Q: The target is the probable acrEF/envCD operon repressor from Escherichia coli O157:H7: MAKRTKAEALKTRQELIETAIAQFAQHGVSKTTLNDIADAANVTRGAIYWHFENKTQLFNEMWLQQPSLRELIQEHLTAGLEHDPFQQLREKLIVGLQYIAKIPRQQALLKILYHKCEFNDEMLAEGVIREKMGFNPQTLREVLQACQQQGCVANNLDLDVVMIIIDGAFSGIVQNWLMNMAGYDLYKQAPALVDNVLRMFMPDENITKLIHQTNELSVM

The starting design is a 77-residue minibinder: MSEEQLEELERRAMFLYKLARELLNLDGDIDYDMLDEIDRMYDFAEDNPDVDDEYYDELMEKIDEMEEELEEALEEA

Folding the sequences together gives this model.
């Protein structure tokens, strides 16, 4: 008897989360109430209150249910690169940007993170969310270490500095693009953006190879 | 409806909703039709603070009945 209505209740709960994402991305977390979300979803206030005790619970569950960017792009990554850590790194960064450029739900979540939320102590930690929506620092360090061992990243670089630069460049690119998405085509520009960032860390010999790859456009 | 009545209604409704959430998470039996009726009445009362005592009493009675059902179901879940 009640089990058929349970499935409908869970569907409504997910619809409220999706409505909340849209409302937060458009109006901001602090300016959006549970009542605003209920109105936008065409449900009663009772309906939203029995699914969520408060806005913070909804906010936290929104992020907890979200797969990491790594999980979301996995099926788009090239197989057979296990012995080429530089190309693995390059591809993950490019595909990560391209996924963000194409997927409106991901764009909305990143708008909330970067532009529409003032974090407080009751919310899921901003650092946890940033790690989920971007790249894992430990994994990035391991890939960069492998790149140094193979000579693809210069041996004399401090990887803590490299990681700061990569994180800043990636987040800055996304953050600025979200402010003016019509300003340029992030999907098409992703390889050039990533290659120019990675060029900063290459030995002189590898910089020459990358410049040739980037400049393989025929003279008109 | 008095300020005291509104505060009591909000307290009772939030407690009812807490029980419903707990029961849903435990895959317990919930009378969704009764919960929906209470939700509509509570929503109306929130928008119309001039509801009379008869409306308030009826809503509180429905909340009492639903609360008992949810508590009994939680003991069995």

Where do they meet?

A: The site spans the target's N-terminal stretch, around K6, and its T44 to E53 segment. Binder Y17, A20, R21 and L24 in helix 1, with Y32 and L35 in helix 2, surround target W50, while binder D43 and D47 pair with target R45. All structures here are computed, and every effect on binding is a prediction from the modelled interface, not a measurement.

Q: What does D43T/E46D do?

A: It is expected to hurt. Binder D43 rests against target T44 and holds R45 by a salt bridge and a hydrogen bond to its backbone, while binder E46 only grazes that arginine. The mutant has no reliable placement, so lost charge pairing is just a possibility. The start remains the reference.

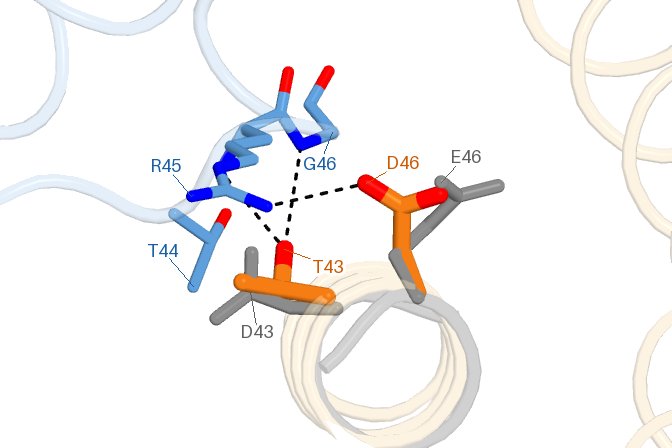
D43T/E46D near target T44, R45 and G46, with old side chains gray, new ones orange and target residues blue. Throughout, dashed lines are the polar contacts of just the one model drawn; the discussion ignores those that don't recur across predictions.

Q: And Y17F/K18G/D39N?

A: This round is expected to help, and becomes the reference. Binder F17 keeps tyrosine's packing against target G46, Y49 and W50, suggesting the hydroxyl is dispensable. Binder position 39 loses its charge but still meets target G46, and position 18 has no lasting contact. Binder R21 gains a hydrogen bond to the target's W50 backbone and loses its salt bridge to E53. No mutation can take sole credit.

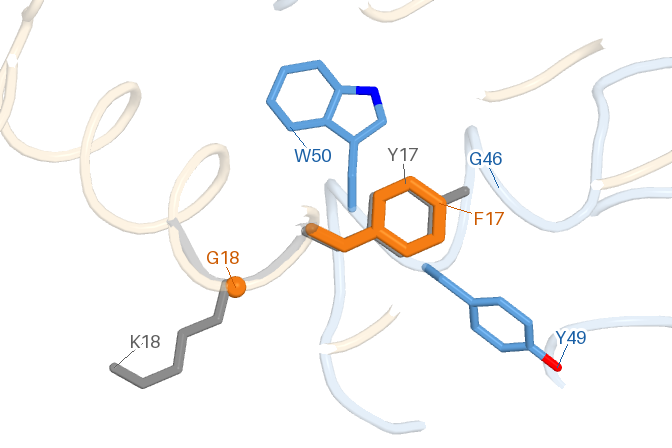
Y17F/K18G with target G46, Y49 and W50.

Q: How about D29Y/I30R/D43Q?

A: It is expected to hurt badly. Binder loop positions 29 and 30 have no stable target contact in the reference, and Q43 removes a charge facing target R45. With the new pose uncertain, a disturbed loop and lost attraction cannot be told apart.

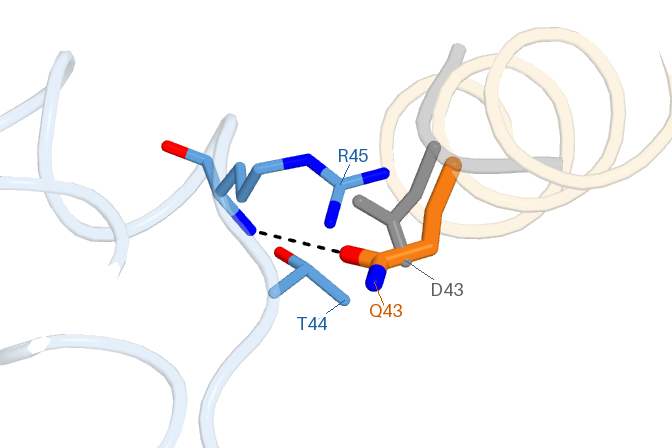
D43Q beside target T44 and R45.

Q: What comes of N25E/I30W?

A: The pair is expected to hurt greatly, leaving no dependable pose. Binder N25, in helix 1, only brushes target R13, and binder I30 has no steady partner, so contacts don't explain this.

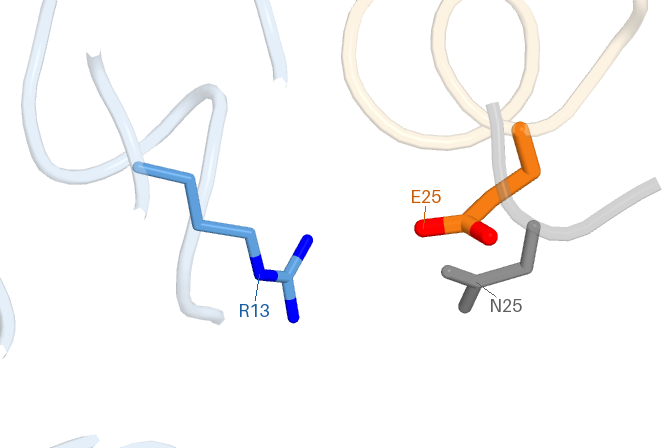
N25E with target R13.

Q: And L6R/M34L/R40M?

A: These mutations are expected to help and are carried forward. Binder positions 6, in helix 1, and 34, in helix 2, make no lasting target contact, and position 40 skims target T44 before and after. Binder R21 stops packing against target F52. None of this accounts for the gain.

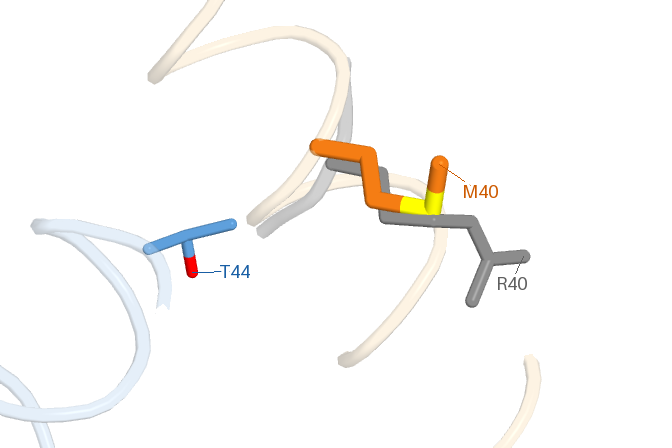
R40M beside target T44.

Q: What about M14Q/L24R/D33E?

A: This set is expected to hurt severely. In the reference, binder M14 lies against target Y49, binder L24 nestles among target K6, L10 and W50, and binder D33 is peripheral. The mutant cannot be placed reliably, but polar replacements plausibly spoil hydrophobic packing, and arginine may repel target K6.

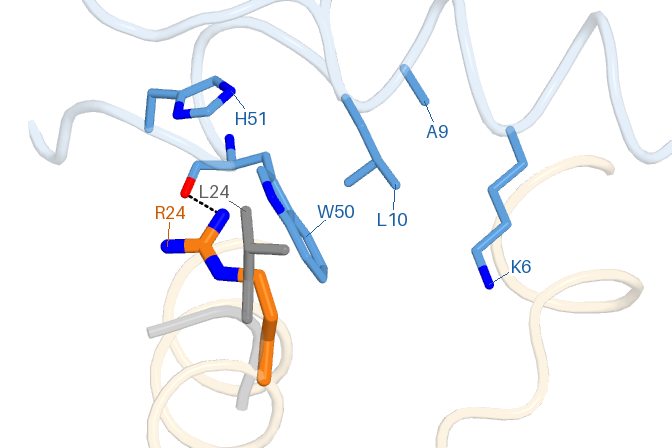
L24R with target K6, A9, L10, W50 and H51.

Q: How does M40Y/D43Q fare?

A: It is expected to make little difference, so the reference stands. Binder Y40 loses a faint contact with target T44. Binder Q43 gives up the salt bridge, but packs against target T44 and R45 and still hydrogen-bonds to the latter's backbone. Binder E46 now forms a salt bridge with that arginine, which may compensate.

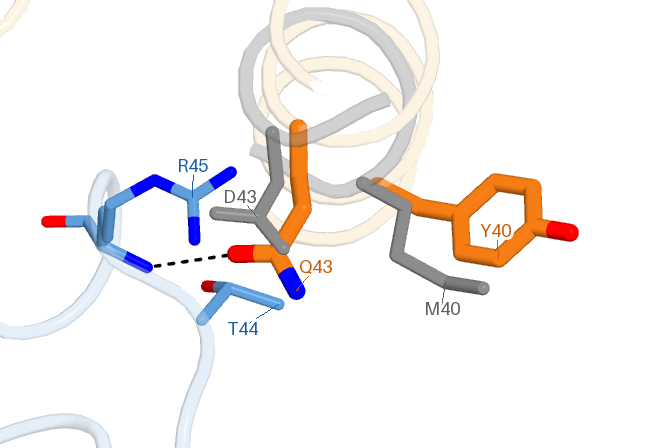
M40Y/D43Q near target T44 and R45.

Q: And F15Y/Y42W?

A: Together they are expected to hurt. Binder position 15, in helix 1, has no steady contact either way. Binder W42, in helix 2, reaches target R45 and G46 as well as the Y49 that tyrosine touches. However, binder D27 loses its salt bridge to target K6, and binder D43 a backbone hydrogen bond to target R45, perhaps outweighing the added packing.

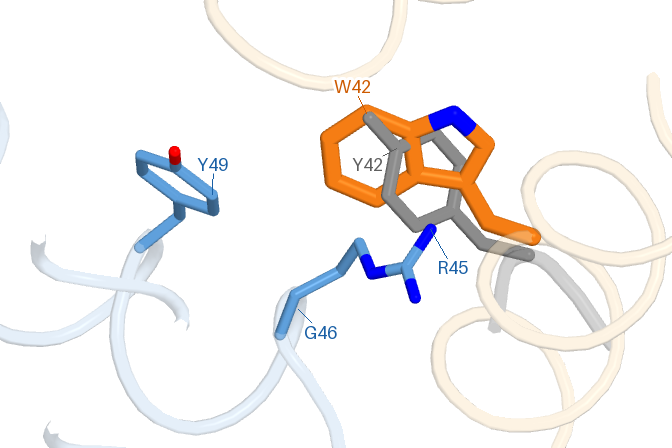
Y42W with target R45, G46 and Y49.

Q: What happens with E22K/N39S/D43E?

A: The round is expected to hurt. Binder position 22 stays out of steady contact, S39 still meets target G46, and binder E43 keeps the salt bridge to target R45. Elsewhere, binder D33 gains contacts, but binder A20, D27 and E46 lose packing against target W50, K6 and R45, respectively. The fit may have shifted.

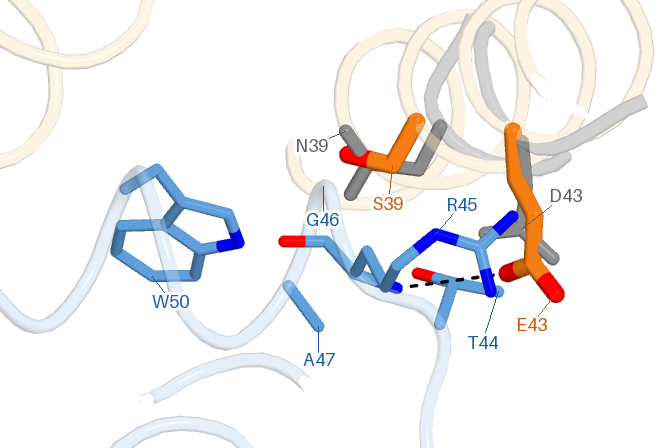
N39S/D43E near target T44, R45, G46, A47 and W50.

Q: And N39K/D43E/E46L?

A: That combination is expected to hurt a great deal, and no trustworthy pose emerges. In the reference, binder N39 touches target G46, and binder D43 and E46 touch target R45. Adding a lysine and removing an acid probably suits this positive patch poorly.

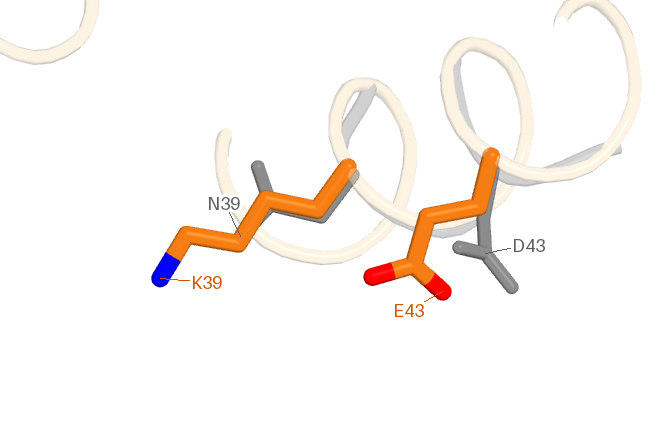
N39K/D43E, with the old binder laid onto the new pose.

Q: What of F17I/Y32F/D36W?

A: They are expected to hurt heavily. The binder loses the ring lying against target G46, Y49 and W50, and the hydroxyl of a tyrosine bridging the target's N-terminal stretch and W50. It also swaps an acid near target R4 for a bulky ring. The pose is unresolved, and any of these could matter.

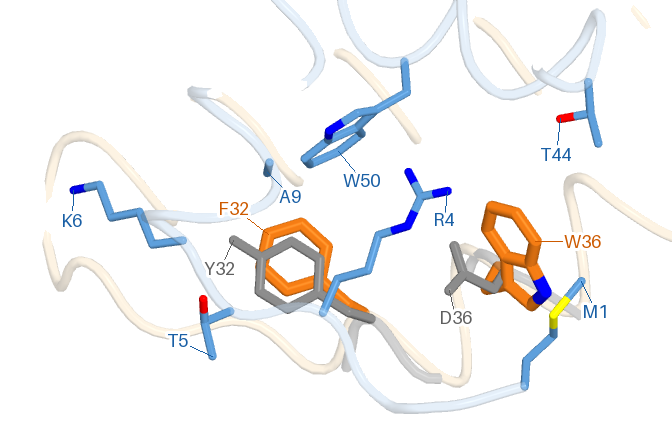
Y32F/D36W with target residues including R4, T5, K6, A9 and W50.

Q: How about F17V/R21H/L24D?

A: This is expected to hurt sharply, with no credible placement. Binder R21 hydrogen-bonds to the backbone of target Y49 and W50, which histidine may not reach. Valine offers less surface than binder F17, and aspartate puts charge where binder L24 meets target L10 and W50.

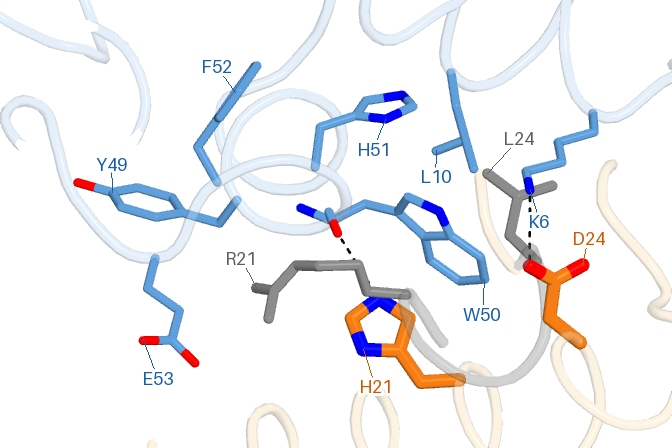
R21H/L24D with target K6, L10 and Y49 through E53.

Q: And L24F/Y42W?

A: The pair is expected to help slightly and becomes the reference. Binder F24 keeps leucine's packing against target K6, L10 and W50 and adds a backbone hydrogen bond to K6. Binder W42 again spreads across target R45, G46 and Y49, while binder A20 loses touch with target W50. Larger rings may fill the site better, though Y42W also appears in a losing round, so its own value is unclear.

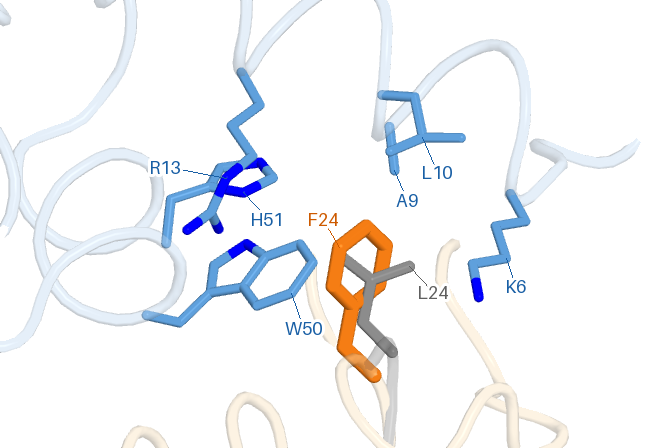
L24F with target K6, A9, L10, R13, W50 and H51.

Q: What does R21L/D47S do?

A: It is expected to hurt badly. Leucine's side chain cannot make arginine's hydrogen bonds to the target's Y49 and W50 backbone, and serine cannot keep binder D47's salt bridge to target R45. Either loss could matter, but the new pose is too uncertain to say.

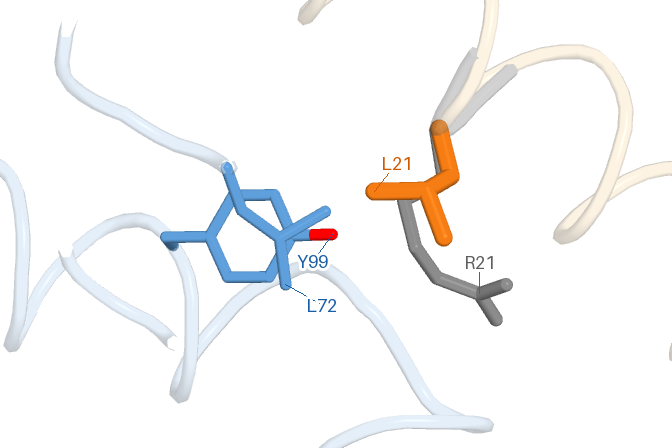
R21L with target L72 and Y99, the old binder laid onto the new pose.

Q: And F17Y/R21G/D33Q?

A: These are expected to hurt greatly. Binder Y17 keeps phenylalanine's partners, but G21 loses arginine's hydrogen bonds and hardly reaches target W50. Binder Q33 drops a hydrogen bond to the backbone of target R4, binder D36 loses its salt bridge there, and binder Y32 leaves target T5 and K6. Removing arginine is a likely cause, though not isolated.

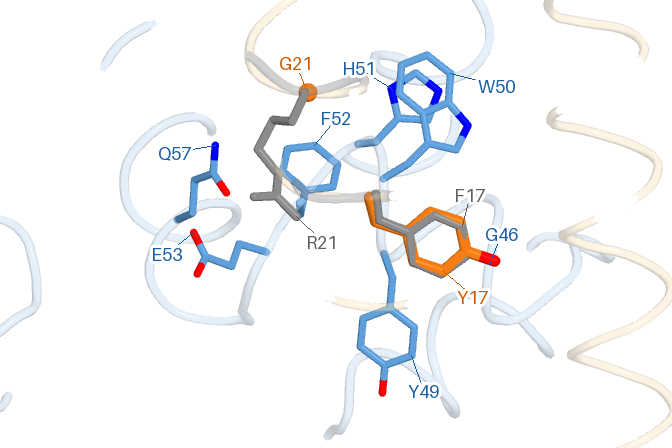
F17Y/R21G with target G46, Y49 through E53, and Q57.

Q: What about F17L/R21N/D33Y?

A: The set is expected to hurt severely. It removes the binder's ring against target Y49 and W50, shortens the side chain reaching their backbone, and replaces the aspartate bonded to target R4. Without a reliable pose, these remain suspected causes.

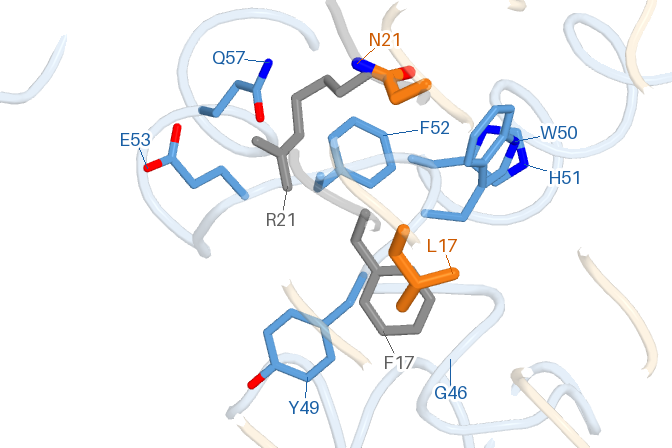
F17L/R21N with target G46, Y49 through E53, and Q57.

Q: Which design comes out best?

A: The one carrying L6R/Y17F/K18G/L24F/M34L/D39N/R40M/Y42W. Its interface is confidently modelled, and it is predicted to bind far better than the start: MSEEQREELERRAMFLFGLARELFNLDGDIDYDLLDEINMMWDFAEDNPDVDDEYYDELMEKIDEMEEELEEALEEA

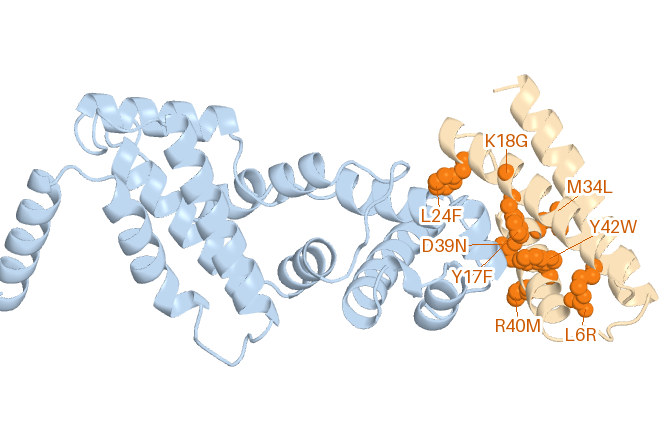
The final complex, target pale blue and binder pale orange, with side chains that differ from the start as orange spheres.

Q: What does this target want from a binder?

A: The predictions favor aromatic and hydrophobic cover around target Y49 and W50, from binder M14, F17, F24, Y32, L35 and W42, with binder R21 reaching the backbone there. They also favor acids facing the target's positive residues: binder D27 at target K6, D36 at target R4, and D43, E46 and D47 around target R45. Glutamine at binder position 43 appears tolerable when a neighboring acid supplies the salt bridge, and compact, neutral N39 seems to suit target G46.

They disfavor replacing binder R21, losing the ring at 17, and putting charge at 24 or lysine at 39. Changes to loop residue I30 also accompany large predicted losses. Because the mutations come in groups, each preference is an inference.